# Nanobody substitutions against 4-hydroxy-tetrahydrodipicolinate reductase

The target was 4-hydroxy-tetrahydrodipicolinate reductase from *Geobacillus thermodenitrificans*.

Target sequence: MTIRIVIAGPRGRMGREAVALVQRTDHFELAAVIDRRYDGQNLADIDGFAGIDAPIYTDAVRCFTEVKPDVLIDLTTPEVGKRHAELALRYGVRPVIGTTGFTPEDIERLTELAETNEIGAIIAPNFAVGAVLMMKFARMAAKYFTDVEIIELHHDQKLDAPSGTALKTAQLIAEVRPSKKQGHPDEKETLAGARGAAYDGIPIHSVRLPGFVAHQEVIFGGEGQTLTIRHDSLDRRSFMSGVKLAVETVMHLHTLVYGLEHILE

Starting nanobody, numbered sequentially along the chain: EVQLVESGGGLVQAGGSLRLSCAASGSLSDFLRLRWYRQAPGKQRELVASIMSFDLIAYVDSVKGRFTISRDNAENTLYLQMNSLKPEDTAVYYCWDELRKDGRPRYWGQGTQVTVSS

Predicted structure:
């Protein structure tokens, strides 16, 4: 069964990747795109999209009512993603949203809308399946290895530390392991911060260097062995397998799912 | 089938505190979403608090800053800490869960009465 997809912001970096994903996926159809410009034209007439037949809409409501797609993909901006998630749900379109900036109250409002209309929605801050699997495997491993440290490595332009992925990983580990203080009881940090930041006793170490993109190791220690789970995101294409999975999965949901980890088995 | 059993209700004076517990027969880590609802006499059931993770928690405005939802996955228990209670918080409180896979099995507890006297 072919899934009819609308993509918001096809000319953006992530939007271009989403268009390419739909074009190479046999059970996906690009039914239309939403763009701030070129209303009424065809995407095939826009530079970089030759041969890709899809009408362009500047208005989301008109797009949804005329096209009646199954799924909206929106990987644009926080404000646009919020507006499009709400509009999609009101018009019976399943949103797959990869923007940030949703408050817990936003999520509850959108969840109520999805459940009232009995239609699926997926909002995820991270669509890299490998990163999400790393976090799920770390949670599983934490049931058997109670000593763990996290190293995350990013490019030197990242403004915050630790990364969201590292914090989420630590949160997932803490759900299944007893809280504990790691290391020798009498150890000393001769340089402040040498043992990293701590989340519930889990050390997190943040590396910032040019040449990195986004990387994380979760290192478990045990008697006679260690287990390392590592993910390396090399470029934006790493997100497309997660977007594909989300589009396929959202067709069978009747509520809003926040976070891709909830749809991976 | 998942069973949810609430406890911890009772009579308390205004300004007081209560801690509600909801024991689940299944693992809390398998639930997509956990909620507390309440129903005052003559009113419809309303959402009080919702949790999907430690950092994704929502409250209805009337309880923000006074109530705290939390969970203990090791004990398979959902909690609602209620502080600074007011007579208008008087209601039957229900826990509610939703399984992660399809969002369809949704389970209700039987409820626990909270009565706040003035």
């Amino acid at each position: 069964m072919t899934i009819r997809i609308v993509i918001a912001g096809p000319r953006g970096r992530m939007g271009r990747e989403a268009v390419a994903l739909v074009q190479r996926t046999d059970h996906f159809e690009l039914a239309a795109v939403i763009d701030r410009r070129y209303d009424g034209q065809n995407l095939a007439d826009i530079d970089g999209f030759a041969g890709i037949d899809a009408p362009i809409y500047t208005d989301a409501v008109r797009c949804f009512t005329e096209v009646k797609p199954d799924v909206l993909i929106d990987l644009t901006t926080p404000e646009v993603g919020k507006r499009h998630a709400e509009l999609a749900l009101r018009y019976g379109v399943r949103p797959v949203i990869g923007t940030t900036g949703f408050t817990p109250e936003d999520i509850e409002r959108l969840t109520e809308l999805a459940e009232t209309n009995e239609i699926g929605a997926i909002i995820a801050p991270n669509f890299a399946v490998g990163a999400v699997l790393m976090m799920k495997f770390a949670r599983m491993a934490a049931k058997y290895f109670t000593d763990v440290e996290i190293i995350e490595l990013h490019h030197d332009q990242k403004l915050d530390a630790p990364s969201g992925t590292a914090l989420k990983t630590a949160q997932l580990i803490a759900e299944v392991r007893p809280s504990k203080k790691q290391g020798h009881p009498d150890e000393k940090e001769t340089l402040a911060g040498a043992r990293g930041a701590a989340y519930d006793g889990i050390p997190i170490h943040s590396v910032r260097l040019p040449g990195f993109v986004a990387h994380q190791e979760v290192i478990f220690g045990g008697e006679g062995q260690t287990l390392t789970i590592r993910h390396d995101s090399l470029d934006r294409r790493s997100f497309m397998s997660g977007v594909k999975l989300a589009v396929e999965t959202v067709m069978h949901l009747h509520t809003l799912v926040y976070g891709l980890e909830h749809i991976l088995e | 089938e998942v069973q949810l059993v609430e406890s911890g209700g009772g009579l308390v004076q205004a300004g007081g505190s209560l801690r509600l517990s909801c024991a689940a027969s299944g693992s809390l880590s398998d639930f997509l979403r956990l909620r507390w609802y309440r129903q005052a006499p003559g009113k419809q059931r309303e959402l009080v608090a919702s949790i999907m993770s430690f950092d994704l928690i929502a409250y209805v405005d009337s309880v923000k800053g006074r109530f705290t939802i939390s969970r203990d996955n090791a004990e398979n228990t959902l909690y609602l800490q209620m502080n600074s209670l007011k007579p208008e918080d008087t209601a039957v409180y229900y826990c509610w869960d939703e399984l992660r896979k399809d969002g369809r099995p949704r389970y209700w507890g039987q409820g626990t009465q909270v009565t706040v006297s003035s």

All structures and outcomes were computed rather than measured, with each effect judged by comparing the scores of predicted interfaces.

## CDR2, CDR3 and the target helix around Glu108

The first variant combined L56F in CDR2 with E98L and D102N in CDR3, and it scored below the starting design, which remained the baseline. The binder's Leu56 had rested against target Pro104, Ile107 and Tyr258. Its Glu98 had touched target Thr255, close to the like charge of Glu115, and its Asp102 had only grazed target Leu253 and His254. The variant could not be placed reliably on the target, so no single substitution could be blamed.

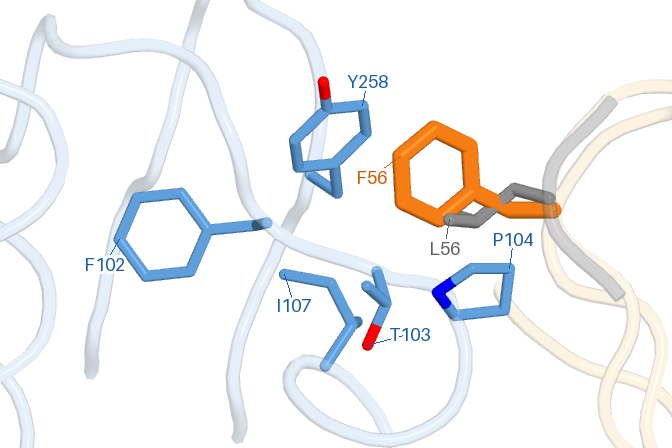
L56F is shown with target Phe102, Thr103, Pro104, Ile107 and Tyr258, with the old side chain in gray, the new one in orange and target residues in blue. Only one of the repeated predictions is pictured each time, with dashes for its possible hydrogen bonds; the text counts only contacts that most of the models share.

D102E, made alone in CDR3, was disfavored by the calculation. It kept the negative charge and added one methylene at the fringe of the interface, beside target Leu253 and His254. The resulting pose was uncertain, and the faint contacts of the original aspartate did not explain the loss.

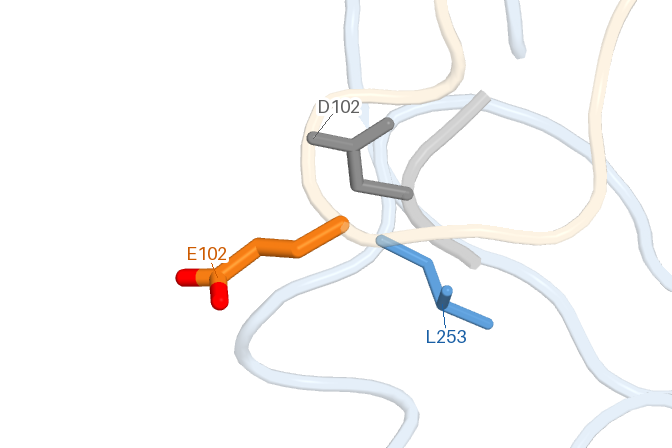
D102E is shown near target Leu253, with the variant superimposed on the baseline pose.

The CDR2 substitutions M52H, L56M and A58F together scored far above the starting design and became the new baseline. Where Met52 had touched target Ile107, His52 also lay against Glu108 and Thr111 and formed a hydrogen bond to Glu108. Met56 kept the leucine's contacts with target Pro104, Ile107 and Tyr258 and extended to Thr103. Phe58 covered target Glu105 as well as the alanine's partners, Pro104 and Glu108.

Elsewhere, binder Phe54 gained contact with target Gln171, while binder Arg33 lost its packing against target Thr111 and binder Arg35 lost its salt bridge to target Glu115. Fuller coverage of the helix and the added hydrogen bond probably outweighed these losses, although the contribution of each substitution was not isolated.

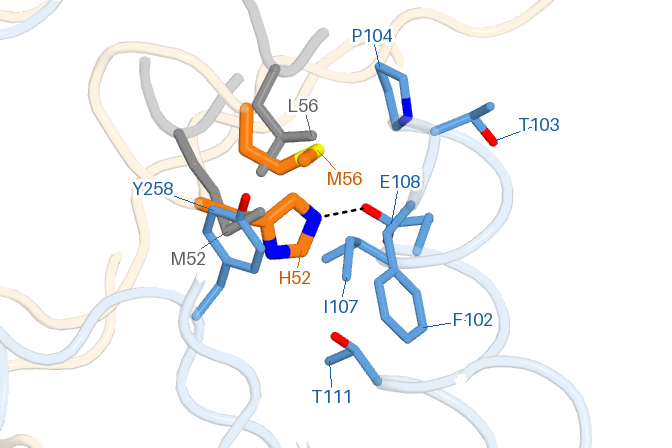
L56M and M52H are shown with target Phe102, Thr103, Pro104, Ile107, Glu108, Thr111 and Tyr258.

A variant with H52Y and F58N in CDR2 and R106N in CDR3 was far inferior by the score. In the baseline, His52 and Phe58 lay along the target helix, and Arg106 formed a salt bridge with target Glu115. No dependable pose emerged for the variant. Tyrosine may have been too bulky, or the asparagines may have been poor replacements for an aromatic surface and a positive charge.

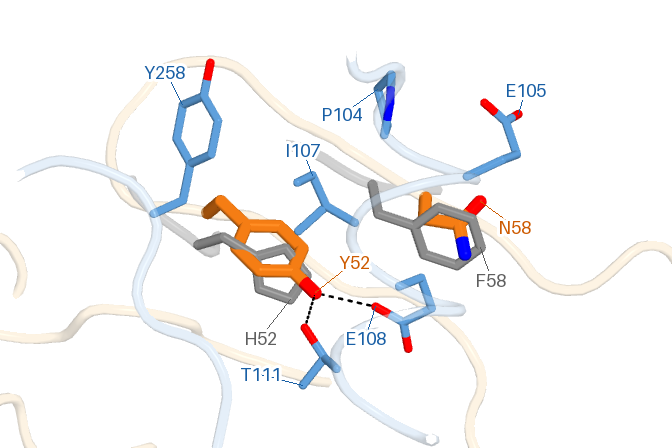
H52Y and F58N are shown with target Pro104, Glu105, Ile107, Glu108, Thr111 and Tyr258.

## Around target Tyr258, Glu261 and His262

R100K, a single substitution in CDR3, was predicted to strengthen binding and was carried forward. Arg100 had made no consistent contact with the target, whereas Lys100 settled against target His262. Both side chains are positive, so the gain presumably came from shape, with the unbranched lysine fitting where the broad guanidinium group had not.

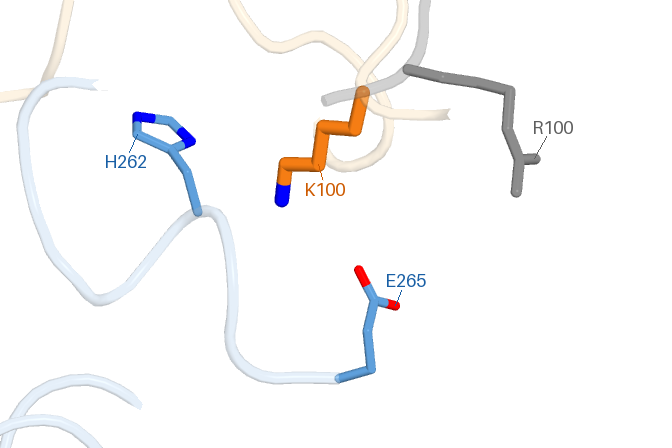
R100K is shown with target His262 and Glu265.

S53G in CDR2 scored far below this new baseline. Ser53 had packed against target Tyr258 and formed a hydrogen bond to Glu261, but glycine only brushed those residues and His262. The backbone hydrogen bond between binder His52 and target His262 also disappeared, as did the salt bridge from binder Arg106 to target Glu115. The small serine side chain thus appeared to supply a polar contact of its own while helping to position its neighbors.

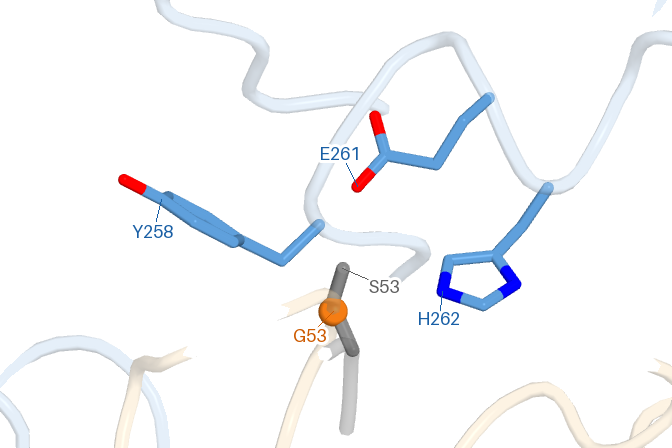
S53G is shown with target Tyr258, Glu261 and His262.

Combining S53G with R35K in CDR1 and D55N in CDR2 was strongly disfavored. The serine's contacts were lost again, along with the backbone bond from binder His52 to target His262. Lys35 scarcely reached target Glu108, with which the longer arginine had formed a salt bridge. Asn55 made a hydrogen bond to target Gln171 in place of the aspartate's salt bridge to Lys168. Because S53G alone had already scored so poorly, the cost of losing these charge pairs remained unclear.

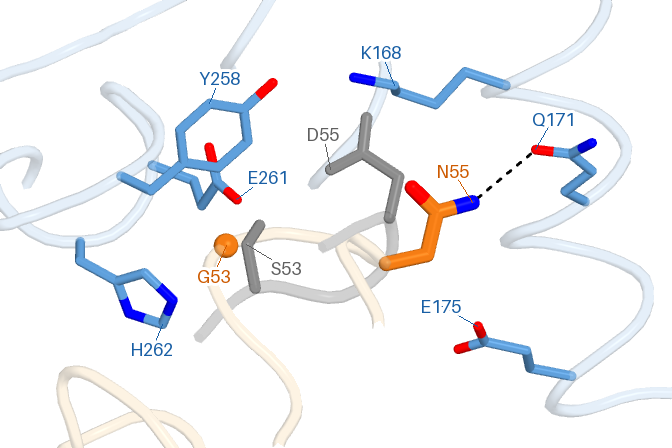
S53G and D55N are shown with target Lys168, Gln171, Glu175, Tyr258, Glu261 and His262.

## Nonpolar contacts and charge pairs across the CDRs

L32A, F54D and R106N, one in each CDR, were together predicted to weaken binding greatly. Ala32 still touched target His262 but no longer reached Val257. Phe54 had lain against Lys168, Gln171 and Leu172 on another target helix, and Asp54 gave up that packing while bringing a negative charge close to target Glu175. Asn106 lost the salt bridge to target Glu115.

Binder Asn73 gained a hydrogen bond to target Glu175, and binder His52 stopped packing against target Glu108. Reduced nonpolar contact and poorer charge matching were both plausible causes of the decline.

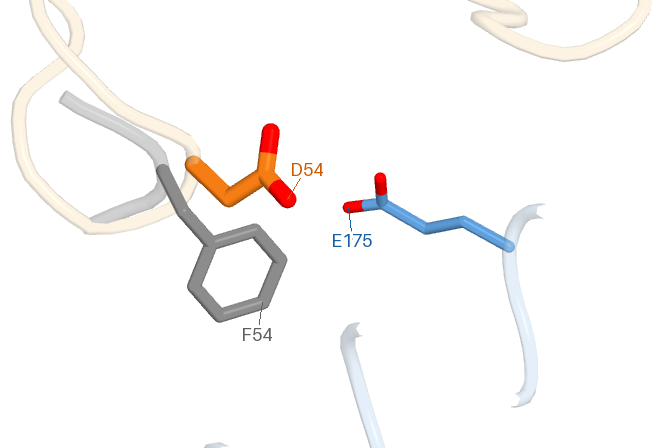
F54D is shown near target Glu175, with the baseline binder superimposed on the variant's pose.

The variant carrying R35E, S53A and R104N, again spread over the three CDRs, was inferior by the score. In the baseline, Arg35 paired with target Glu108, Ser53 met target Tyr258 and Glu261, and Arg104 lay against target His254 and bonded to its backbone. The variant adopted a different pose, in which Glu35 paired with target Lys68, Ala53 skimmed target Asn117 and Asn104 bonded to target Arg94. Charge reversal beside Glu108 may have helped displace the binder, and the move made it hard to judge any of these side chains at the original site.

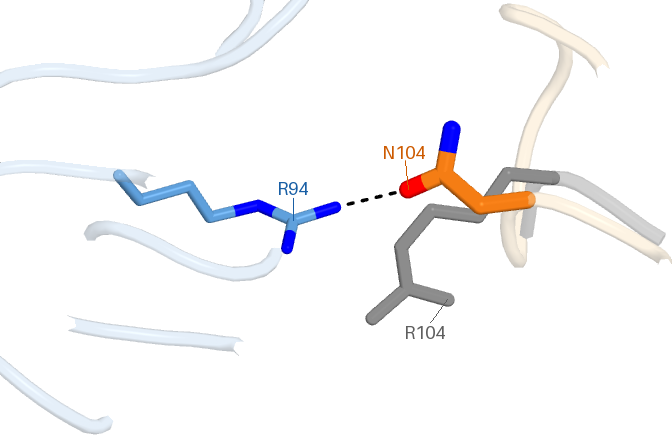
R104N is shown with target Arg94, with the baseline binder overlaid on the variant's pose.

F58M in CDR2, with D102K and R104K in CDR3, was predicted to be very harmful. These substitutions removed the aromatic ring lying over target Pro104, Glu105 and Glu108, and the arginine that bonded to the backbone of target His254. They also reversed the charge at binder position 102, which had no stable partner. The modelled placement was too uncertain to show which change mattered.

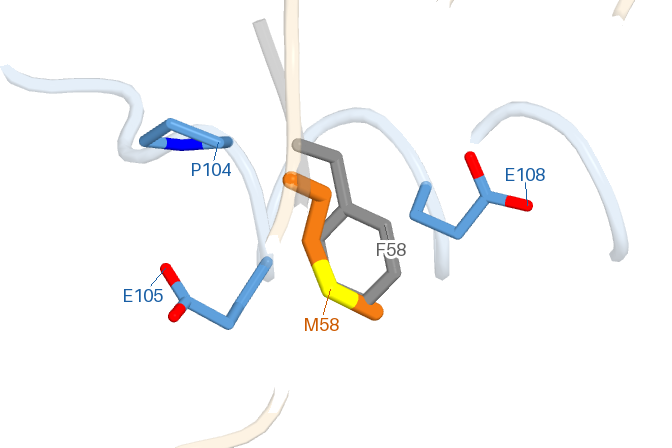
F58M is shown with target Pro104, Glu105 and Glu108.

F31R in CDR1, together with I57V and F58N in CDR2, scored far below the baseline. Binder Phe31 and Ile57 had made only glancing contact with target His262 and Pro104, respectively, whereas Phe58 had packed along the helix. Like the earlier variants that replaced Phe58, this one gave no trustworthy pose. That pattern suggested a role for the ring, although other substitutions accompanied its removal each time.

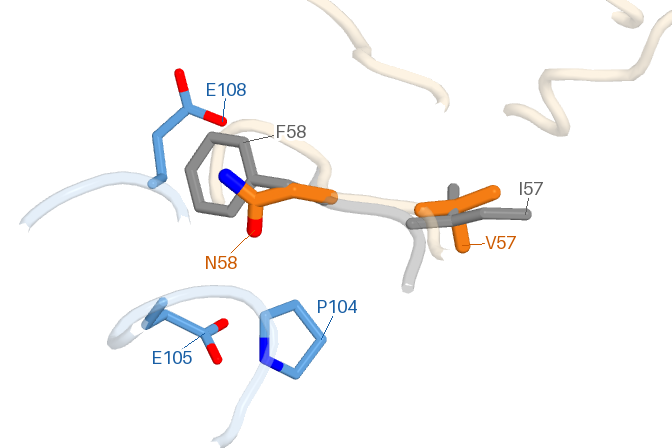
F58N and I57V are shown with target Pro104, Glu105 and Glu108, with the variant overlaid on the baseline pose.

The calculation strongly disfavored R33H in CDR1 combined with D55N and M56K in CDR2. His33 preserved the hydrogen bonds to target Thr255 and the Leu256 backbone and touched Thr111, but it lacked the arginine's salt bridge to Glu115. Asn55 lost target Lys168 and found no lasting replacement. Lys56 kept target Tyr258 and bonded to the Phe102 backbone, while giving up the packing against Thr103, Pro104 and Ile107.

Nearby, binder Arg35 switched from target Glu108 to Glu115, binder Arg106 lost its bridge to Glu115, and binder His52 lost its backbone bond to target His262. The new contacts apparently could not make up for the lost charge pairs and nonpolar packing.

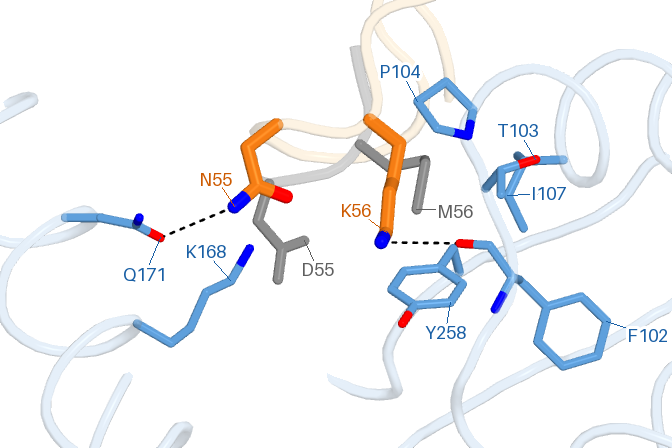
M56K and D55N are shown with target Phe102, Thr103, Pro104, Ile107, Lys168, Gln171 and Tyr258.

## CDR1, CDR2 and the surface from Lys136 to His262

S29F, alone in CDR1, scored below the baseline. Ser29 had no regular partner on the target, and the phenylalanine reached out to target Lys136 and Arg139. At the same time, the salt bridge between binder Arg106 and target Glu115 was lost. The added contact at the rim may have shifted the binder at the expense of a more useful interaction.

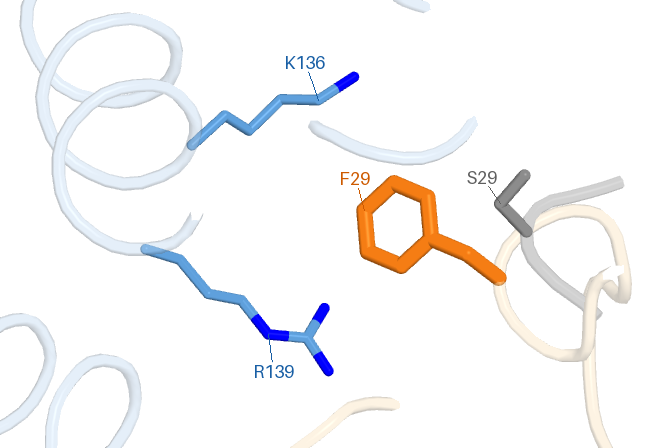
S29F is shown with target Lys136 and Arg139.

L32I, F58M and D102I, one in each CDR, were far inferior by the score. Ile32 retained target His262 but lost Val257, as alanine had, suggesting that leucine's particular shape was needed to span both. Met58 kept target Pro104 and Glu108 without covering Glu105, and Ile102 stayed as disengaged as the aspartate. Binder Asp55 also lost its salt bridge to target Lys168. Keeping positions 32 and 58 hydrophobic was not enough to preserve their contacts in this combination.

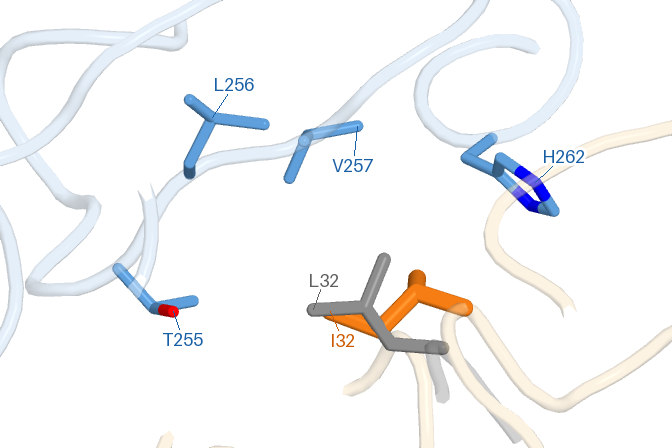
L32I is shown with target Thr255, Leu256, Val257 and His262.

S53F in CDR2 was predicted to weaken binding severely. Phe53 lay against target His262 but reproduced neither the serine's packing on Tyr258 nor its hydrogen bond to Glu261. Binder His52 lost its backbone bond to target His262, and binder Met56 withdrew from target Thr103. Separating the like charges of binder Asp61 and target Glu105 did not compensate. Taken with S53G, the result pointed to a site suited to a small hydrogen-bonding side chain.

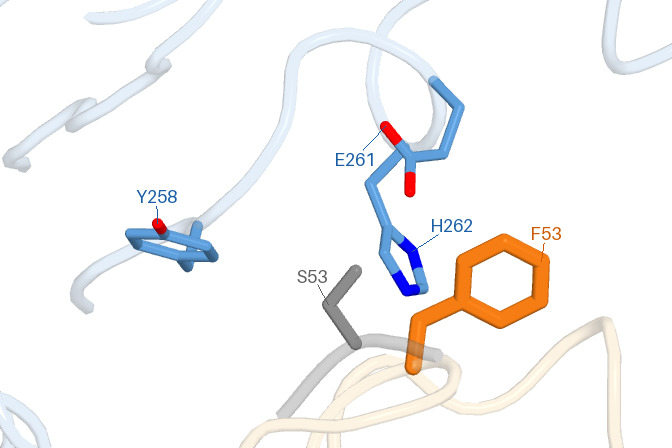
S53F is shown with target Tyr258, Glu261 and His262.

L34M in CDR1, F54V in CDR2 and L99E in CDR3 were together favored by the calculation and were retained. Binder positions 34 and 99 had no persistent target contact before or after. Val54 kept the phenylalanine's contacts with target Lys168, Gln171 and Leu172 and added Glu175.

Binder Asn73 gained a hydrogen bond to target Glu175, and binder His52 lost its packing against target Glu108. Both shifts had also occurred in the disfavored variant containing F54D, so they did not explain the gain by themselves. A compact nonpolar residue may have fitted this helix better, but indirect effects of Met34 or Glu99 could not be excluded.

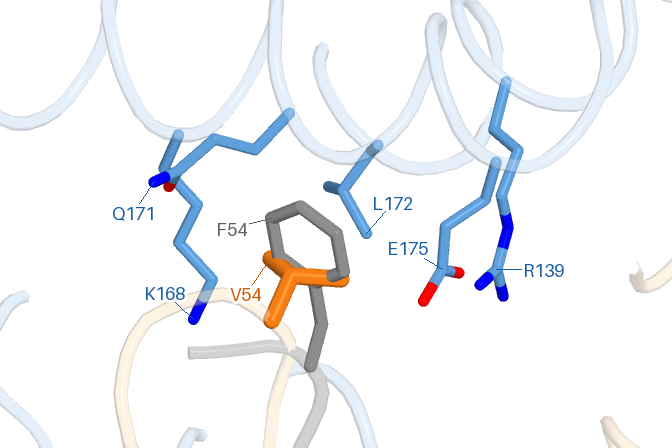
F54V is shown with target Arg139, Lys168, Gln171, Leu172 and Glu175.

## The whole interface

The best design carried L34M, M52H, F54V, L56M, A58F, L99E and R100K. It scored far above the starting nanobody, and its interface was predicted with confidence.

Final sequence: EVQLVESGGGLVQAGGSLRLSCAASGSLSDFLRMRWYRQAPGKQRELVASIHSVDMIFYVDSVKGRFTISRDNAENTLYLQMNSLKPEDTAVYYCWDEEKKDGRPRYWGQGTQVTVSS

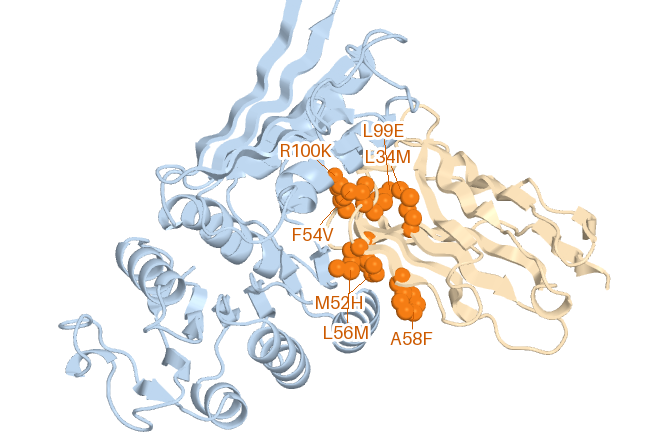
The final complex is shown with the target in pale blue, the binder in pale orange and the side chains that differ from the start as orange spheres.

The predictions favored an interface built mainly on CDR2. Binder His52, Met56 and Phe58, introduced as a set, covered the target from Thr103 to Glu108 with a hydrogen-bonding ring, a flexible nonpolar chain and an aromatic face. The clearest single-position preference was for serine at 53, facing target Tyr258 and Glu261. Beside it, a nonpolar residue at 54 and an acidic one at 55 suited the target helix bearing Lys168.

Around this center, the favored designs met target Glu108 with binder Arg35, and target Glu115 with binder Arg33 and Arg106. Leucine at 32 spanned target Val257 and His262, and lysine was preferred to arginine at 100. The framework added salt bridges from Lys64 to target Glu105 and from Arg71 to target Glu175.

The predictions argued directly against glycine or phenylalanine at binder position 53, phenylalanine at 29 and glutamate at 102. With less certainty, because the substitutions came in groups, they also discouraged placing charge at 54 or 56, replacing Leu32 or Phe58, and removing the salt bridges to target Glu108, Glu115 and Lys168.